The target was a nucleoid-associated protein from the gut bacterium Segatella copri, or possibly one domain of it. The binding site combined a largely hydrophobic helix face with a neighbouring stretch of polar and charged residues.

Target sequence: MSHDENSSSSDAAYWYRDFLDLQELTSDEKNSTTSFKAVKKDLLEPIKKKHKQDYMLLRNRTIAYFRSEGEFDVEHFANVIIGSYVPYDQTLDINDLKAKCLKLPEKYNFDKKFTKKPEVIKDKFKDSIILTQDLELKIKQDIQDIDKVIVGGIDQGDKKYIKIYSEEGYNYASELKRP

Starting minibinder, 72 residues: QSARKYTPRELWEAIDEGNTRKALRILMVNIDDLTDEEFQEALRIAEKNAKTDRGKRFYQLVKMAYLAKKAQ

Co-folded model of the target and the binder:
Amino acid sequence: MSHDENSSSSDAAYWYRDFLDLQELTSDEKNSTTSFKAVKKDLLEPIKKKHKQDYMLLRNRTIAYFRSEGEFDVEHFANVIIGSYVPYDQTLDINDLKAKCLKLPEKYNFDKKFTKKPEVIKDKFKDSIILTQDLELKIKQDIQDIDKVIVGGIDQGDKKYIKIYSEEGYNYASELKRP
Amino acid sequence: QSARKYTPRELWEAIDEGNTRKALRILMVNIDDLTDEEFQEALRIAEKNAKTDRGKRFYQLVKMAYLAKKAQ
Repeated sequence: MSHDENSSSSDAAYWYRDFLDLQELTSDEKNSTTSFKAVKKDLLEPIKKKHKQDYMLLRNRTIAYFRSEGEFDVEHFANVIIGSYVPYDQTLDINDLKAKCLKLPEKYNFDKKFTKKPEVIKDKFKDSIILTQDLELKIKQDIQDIDKVIVGGIDQGDKKYIKIYSEEGYNYASELKRP
Repeated sequence: QSARKYTPRELWEAIDEGNTRKALRILMVNIDDLTDEEFQEALRIAEKNAKTDRGKRFYQLVKMAYLAKKAQ
């Protein structure tokens, strides 16, 4: 029973309106959507071009965290998910990423702790990866265990490749070799 | 929905951790059972954590709730 039910009419109206507004802003769904967008915008996108391999790995860690059941905790995310990451590219400053992460709740106005709702942000897991000047890999939706679906390798000539098991891809590539 | 009664410490922790959703729930369930001292501690912690628009709105909410309770 809230205090506004037989209180002064102006206090009751203010109290009730502010409570309802704040309740809507702090939903687990809103917190989940806002926090994921904030991490993507401020931590992941800025490193996408200069630190492409680290971007892909940190993105995978981020998605795995947001997909897992349980509580989001910004200090845990910053110190463990981001902070324990060992960069492929030594010029990437992980301490800077940690500091940026800790500022996100204030900057983007979401709770420092909340229950994650991955189902409302699944469509935001899609991405595009530039493979060459002329080829792009589009990830249309969330791929569970993406590191098992897209596999990197190095051949005898030190040439780097990706491997994707695809019937349609095989059929297309086989047609390219027709005489 | 009937919720289990929380301790005042659980309210203070939720505010201090920036878990505004949980803090709102606990405040509403416990508001009539908080002593003046317990409510004043919640106010102090909410003010300390009022750095964002969300935090400032929550602090204002707790303040108005306290004033309304004292006017009863």

At the outset, the binder's second and fourth helices lay against target Trp15, Phe19, Leu22 and Thr26. Binder residues 17 to 21 and Arg54 met the polar stretch, from target Asn109 to Lys113. Every structure and outcome here reflects a computed view of the interface, not a laboratory measurement.

## Mutant 1: Asn19 to Gln

With binder Asn19 changed to Gln, engagement with the target was predicted to improve. Both amides rested against target Lys113, Gln with a slightly longer reach. Elsewhere, binder Leu24 picked up target Thr26, while binder Glu17 and Arg54 lost some packing. These shifts did not clearly explain the gain, but Gln19 was carried forward.

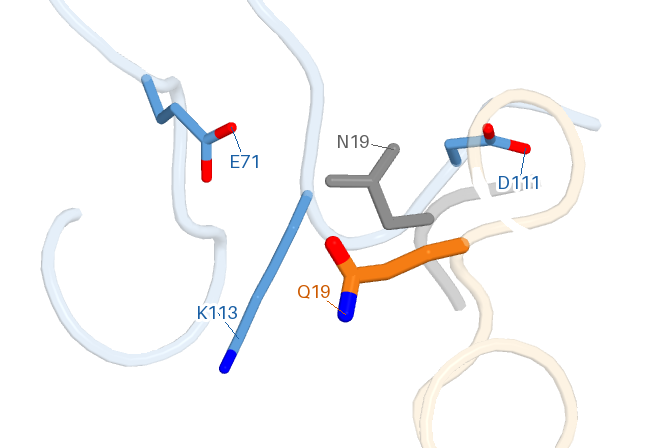
Asn19 (gray) to Gln (orange), with target Glu71, Asp111 and Lys113 in blue. The close-ups each come from a single predicted structure, whose polar contacts are dashed; some don't hold up in repeat predictions, and the text doesn't count them.

## Mutant 2: Gln19 to Val, Leu24 to Gln

Changing binder Gln19 to Val and Leu24 to Gln was flagged for a large predicted loss of affinity. Leu24, on the second helix, had nestled against target Phe19, Leu22 and Thr26; the mutant could not be placed reliably. A polar amide probably suited that greasy patch poorly, though Val19 may have contributed.

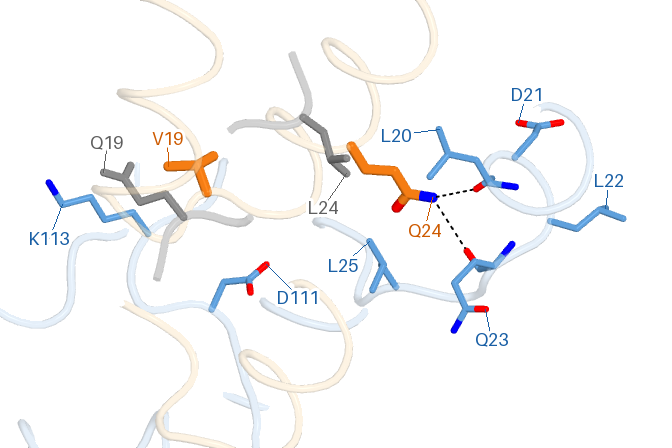
Gln19 to Val and Leu24 to Gln, with target Leu22, Gln23, Asp111 and Lys113.

## Mutant 3: Leu24 to Phe

Binder Leu24 to Phe amounted to a steep downgrade in predicted binding. Leucine's fit against target Phe19 and Leu22 gave way to an uncertain complex. Since phenylalanine is also hydrophobic, this spot seemed to care about size and shape too.

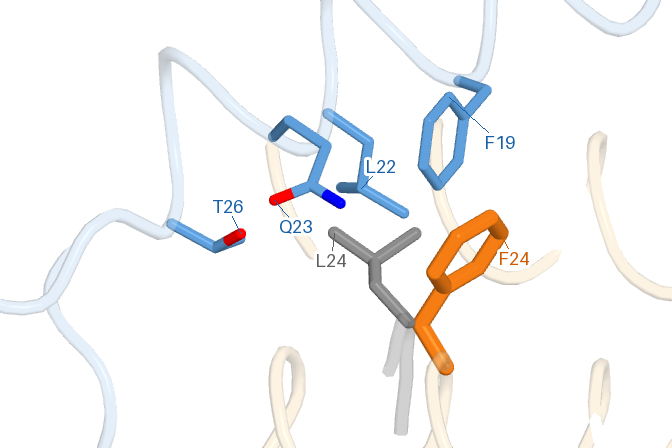
Leu24 to Phe beside target Phe19, Leu22, Gln23 and Thr26.

## Mutant 4: Leu24 to Gln, Ala65 to Arg

The binder was altered by Leu24 to Gln and Ala65 to Arg, and its modelled grip loosened sharply. No dependable arrangement emerged. Ala65, on the fourth helix, had sat against target Trp15, so both mutations put polar groups where nonpolar packing had been. Either could have done the damage.

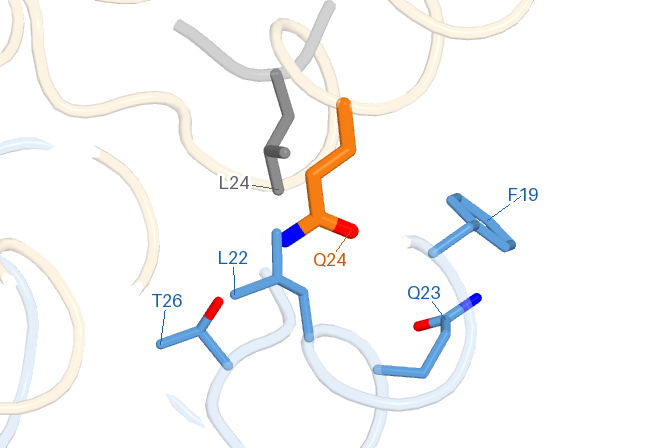
Leu24 to Gln beside target Phe19, Leu22, Gln23 and Thr26.

## Mutant 5: Glu17 to Asp, Asp53 to Asn

After binder Glu17 to Asp and Asp53 to Asn, the computed interface was plausibly as stable as before. The shorter Asp17 kept the salt bridge to target Lys113 and also leaned on it, while position 53 still only grazed target Asn109. Preserving the charge pair may explain the even result. Neither mutation was kept.

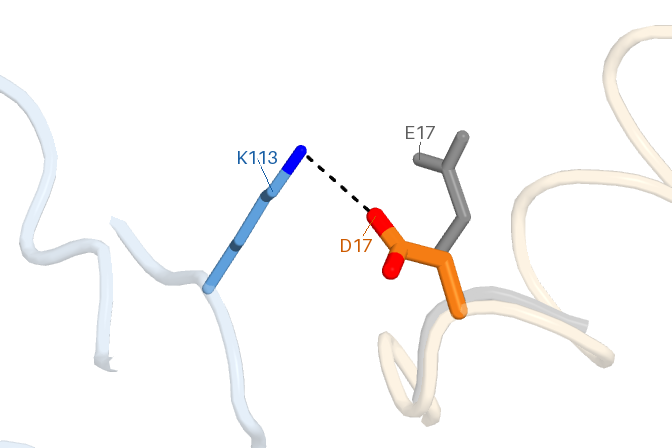
Glu17 to Asp next to target Lys113.

## Mutant 6: Ala65 to Asp

The verdict on binder Ala65 to Asp was a major predicted setback. Alanine's methyl group had touched target Trp15, and the mutant had no trustworthy placement. A carboxylate pressed against that ring would probably have to shed water with little in return.

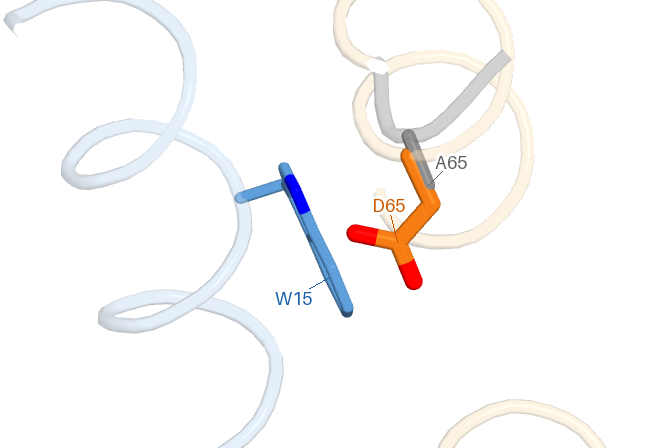
Ala65 to Asp, laid onto the earlier design's pose, with target Trp15.

## Mutant 7: Leu61 to Ile

When the binder took on Leu61 to Ile, its predicted engagement was enhanced. From the fourth helix, leucine had contacted target Trp15, Asp18 and Phe19. Isoleucine kept those and added Leu22, suggesting that branching nearer the backbone fitted this surface better. Binder Met64 also reached target Trp15, although binder Leu24 lost target Thr26. This became the best design so far.

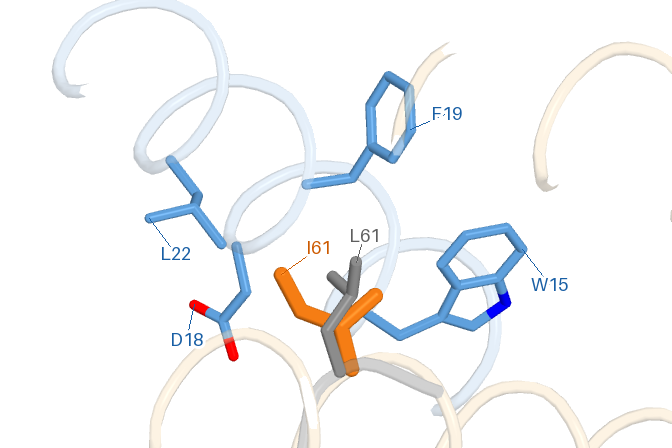
Leu61 to Ile among target Trp15, Asp18, Phe19 and Leu22.

## Mutant 8: Leu24 to Glu, Ile61 to Trp

For binder Leu24 to Glu with Ile61 to Trp, the prediction flagged a severe affinity loss. Both original residues had lain against target Phe19 and Leu22, and no convincing complex remained. A buried charge, an oversized ring or both may have spoiled the fit.

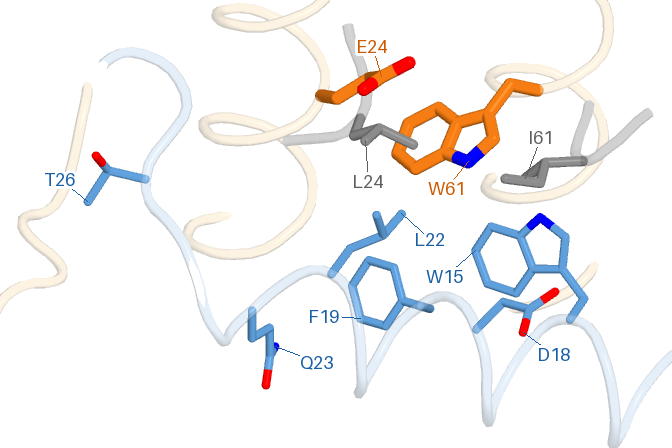
Leu24 to Glu and Ile61 to Trp, with target Trp15, Phe19, Leu22 and Gln23.

## Mutant 9: Thr20 to His, Ile61 to Tyr

Binder Thr20 to His with Ile61 to Tyr was a heavy downgrade to modelled binding. Thr20 had touched target Leu22 and Thr26 while its backbone hydrogen bonded to target Asp111. With rings replacing two compact side chains, the binder's position became uncertain. Crowding was plausible at either site.

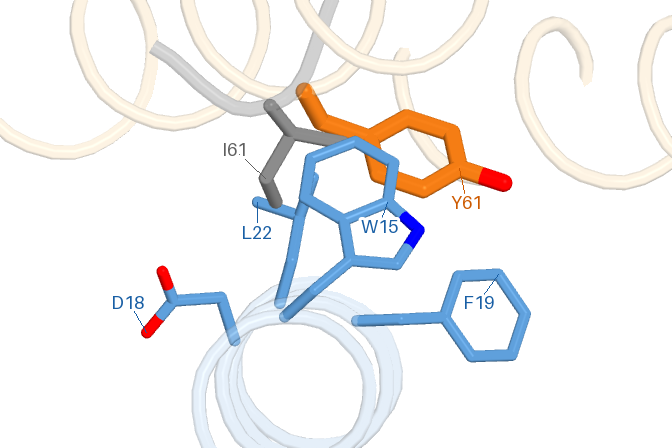
Ile61 to Tyr among target Trp15, Asp18, Phe19 and Leu22.

## Mutant 10: Gln19 to Arg, Phe58 to Val

The binder received Gln19 to Arg and Phe58 to Val, and its predicted hold slackened greatly. No clear docking survived. Arginine may have been repelled by target Lys113, or valine may have left a gap where Phe58 had covered target Leu22.

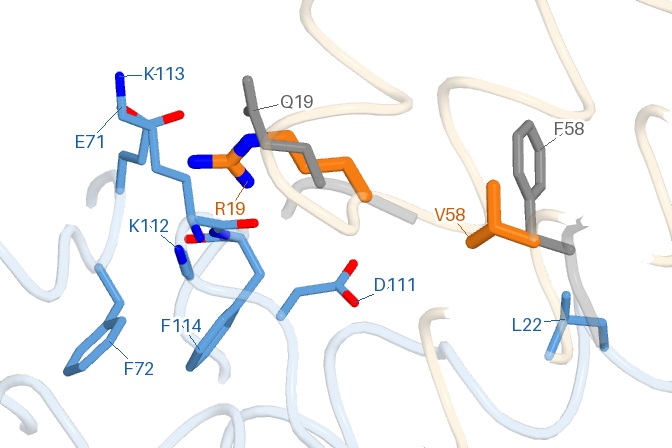
Gln19 to Arg and Phe58 to Val, laid onto the earlier design's pose, with target Leu22 and Lys113.

## Mutant 11: Met28 to Lys

After binder Met28 to Lys, the interface was expected to be far less stable. Methionine, on the second helix, had rested on target Phe19, whereas the mutant found no reliable position. Both side chains are long and flexible, which pointed to lysine's charge as the problem.

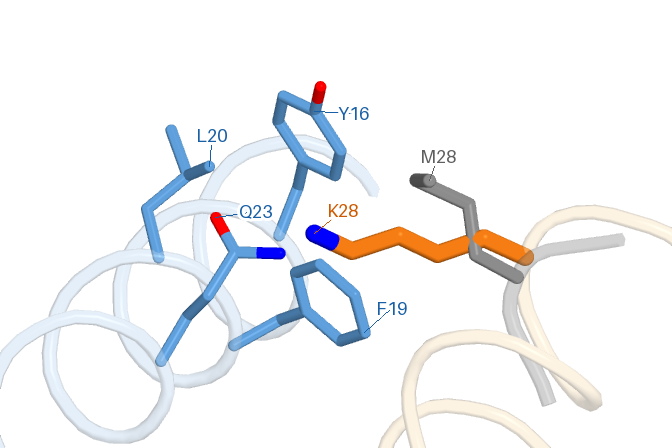
Met28 to Lys, laid onto the earlier design's pose, with target Tyr16, Phe19, Leu20 and Gln23.

## Mutant 12: Leu24 to Ser, Phe58 to Met

Binder Leu24 to Ser with Phe58 to Met came out as a large computed setback. Both original residues had contacted target Leu22, and the new complex was too uncertain to interpret. Small, polar serine probably left hydrophobic surface uncovered, but losing the Phe58 ring could also have mattered.

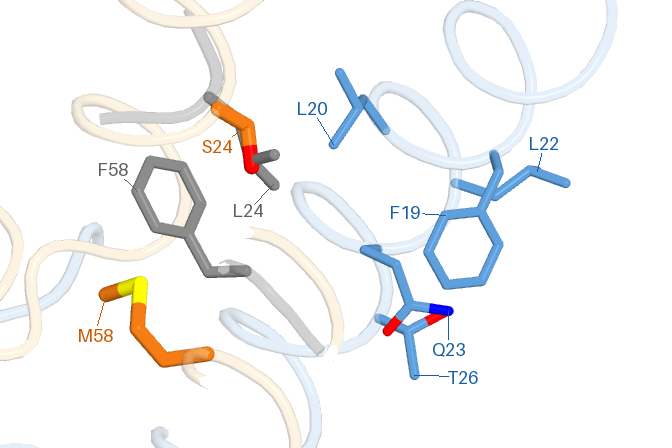
Leu24 to Ser and Phe58 to Met, with target Phe19, Leu22, Gln23 and Thr26.

## Mutant 13: Arg21 to Lys

With binder Arg21 changed to Lys, engagement was predicted to suffer. Arginine, early in the second helix, had hydrogen bonded to the backbone of target Gln23. Lysine lost that bond and lay toward target Ser27 and Asp28, forming a salt bridge with the latter. The new charge pair apparently did not compensate, and Arg21 stayed.

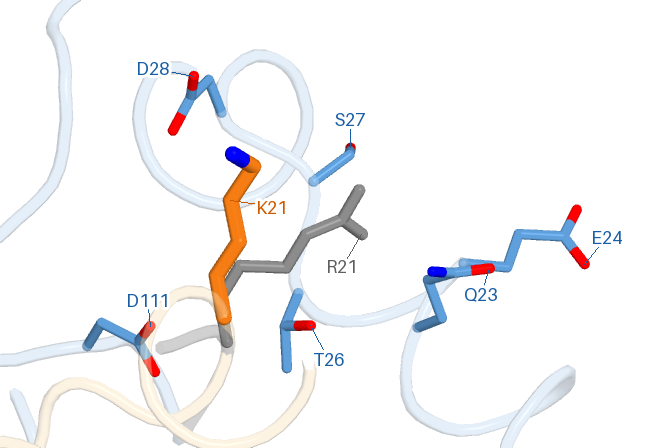
Arg21 to Lys near target Gln23, Thr26, Ser27, Asp28 and Asp111.

## Mutant 14: Phe39 to Tyr, Ala68 to Ile

Binder Phe39 to Tyr with Ala68 to Ile was flagged for a predicted affinity gain. Ala68, late in the fourth helix, had only brushed target Trp15, and the larger isoleucine settled against it. Hydrogen bonds also appeared from binder Arg54 to target Asn109, and between the binder's Ile61 backbone and target Trp15.

Position 39, on the third helix, made no lasting target contact with either residue. That made Ile68 the more direct explanation, though it was not tested alone. Both mutations were carried forward.

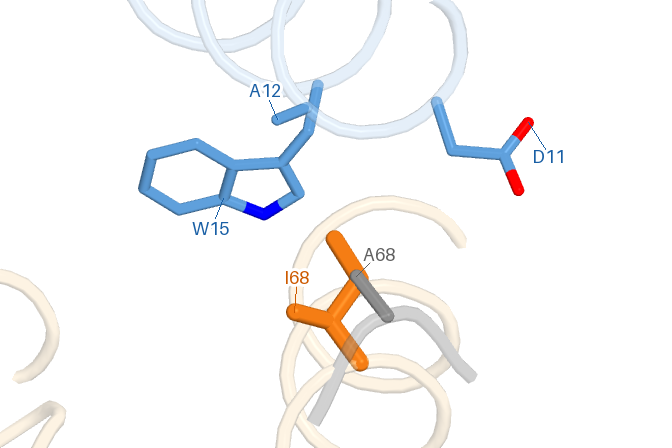
Ala68 to Ile near target Asp11, Ala12 and Trp15.

## Mutant 15: Asp53 to Lys, Arg57 to Lys

Binder Asp53 to Lys with Arg57 to Lys counted as a major downgrade in expected binding. These fourth-helix positions behaved much as before, with 53 skimming target Asn109 and 57 touching target Leu22. Binder Met28 lost target Trp15, and binder Arg54 lost a hydrogen bond to target Asn109, but such modest changes hardly explained the size of the drop.

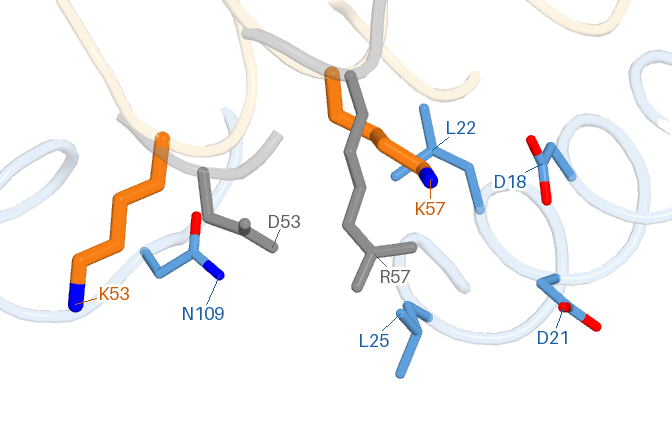
Asp53 to Lys and Arg57 to Lys, with target Asp18, Asp21, Leu22, Leu25 and Asn109.

## Mutant 16: Asp53 to Lys, Arg54 to Asn

The binder was altered by Asp53 to Lys and Arg54 to Asn, and its modelled grip tightened. Arg54 had reached widely, hydrogen bonding to target Leu25, Asn31 and Asn109 and forming a salt bridge with Asp111. Asn54 gave up much of that network, but kept hydrogen bonds to target Asn109 and added packing against Leu22. The Lys53 backbone now bonded to Asn109 too, while binder Ile61 lost target Phe19.

The shorter side chain may have let the start of the fourth helix sit more snugly, though the two mutations' effects could not be separated. Both entered the best design so far.

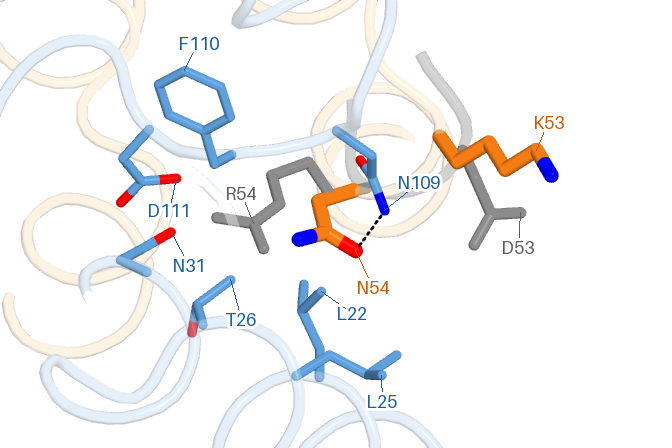
Asp53 to Lys and Arg54 to Asn, with target Leu22, Thr26, Asn31, Asn109 and Asp111.

## Mutant 17: Gly18 to Met, Ile61 to Met

After binder Gly18 to Met and Ile61 to Met, the predicted interface looked about as stable as before. In the loop, Met18 retained glycine's backbone hydrogen bond to target Lys112 and added packing there. Met61 regained target Phe19, but binder Ile68 slipped off target Trp15. Gains and losses may have cancelled, and neither mutation was kept.

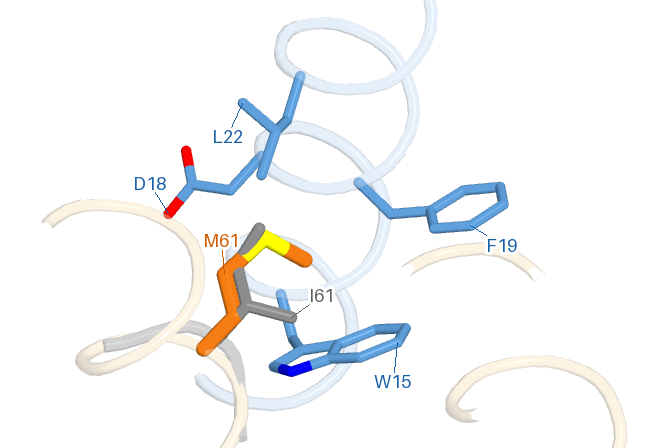
Ile61 to Met among target Trp15, Asp18, Phe19 and Leu22.

## Mutant 18: Gly18 to Asp

The result for binder Gly18 to Asp was a severe predicted setback. Glycine had paired backbone to backbone with target Lys112, and the mutant gave no credible complex. Methionine had been accommodated here in the previous mutant, so merely adding a side chain seemed an unlikely cause. Negative charge near target Asp111 was a more plausible one.

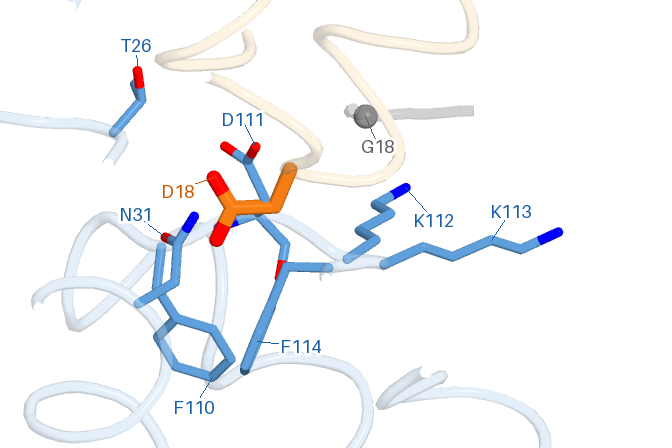
Gly18 to Asp, laid onto the earlier design's pose, with target Asp111, Lys112 and Lys113.

## What the predictions favored

The best design overall was mutant 16, which carried Asn19 to Gln, Phe39 to Tyr, Asp53 to Lys, Arg54 to Asn, Leu61 to Ile and Ala68 to Ile. It was predicted to be far better than the start, with a confidently modelled interface.

Final sequence: QSARKYTPRELWEAIDEGQTRKALRILMVNIDDLTDEEYQEALRIAEKNAKTKNGKRFYQIVKMAYLIKKAQ

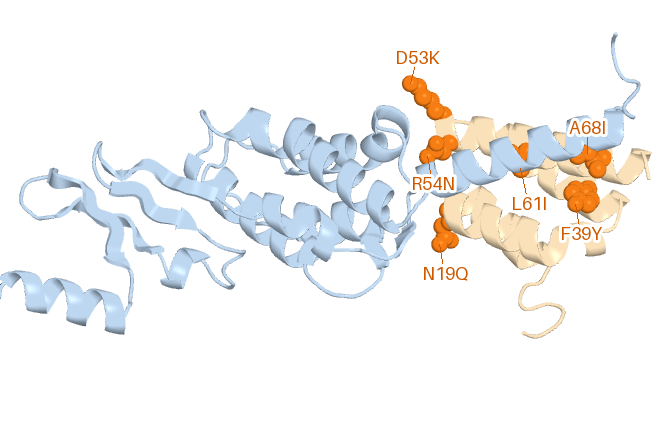
The final complex, with the target in pale blue, the binder in pale orange and side chains that differ from the start as orange spheres.

The predictions favored closely fitted hydrophobic cover for target Trp15, Phe19 and Leu22. On the binder, that meant Leu24 and Met28 from the second helix, with Phe58, Ile61, Met64, a small Ala65 and Ile68 from the fourth. Every mutant that replaced Leu24 fared far worse. At position 61, isoleucine beat leucine, and methionine appeared tolerable.

Along the polar edge, they favored hydrogen bonds involving the backbone: binder Gly18 to target Lys112, binder Thr20 and Arg21 to target Asp111, and binder Lys53 and Asn54 to target Asn109. Arginine was preferred at binder position 21, where it reached the backbone of target Gln23. Beside target Lys113, glutamine suited binder position 19, and either acidic residue supplied the salt bridge from 17.

The clearest things to avoid in the binder were lysine at 28, aspartate at 18 or 65, and phenylalanine at 24. Polar residues at 24, aromatic rings at 61 and smaller residues at 58 also looked unfavorable, although each was seen only alongside another mutation.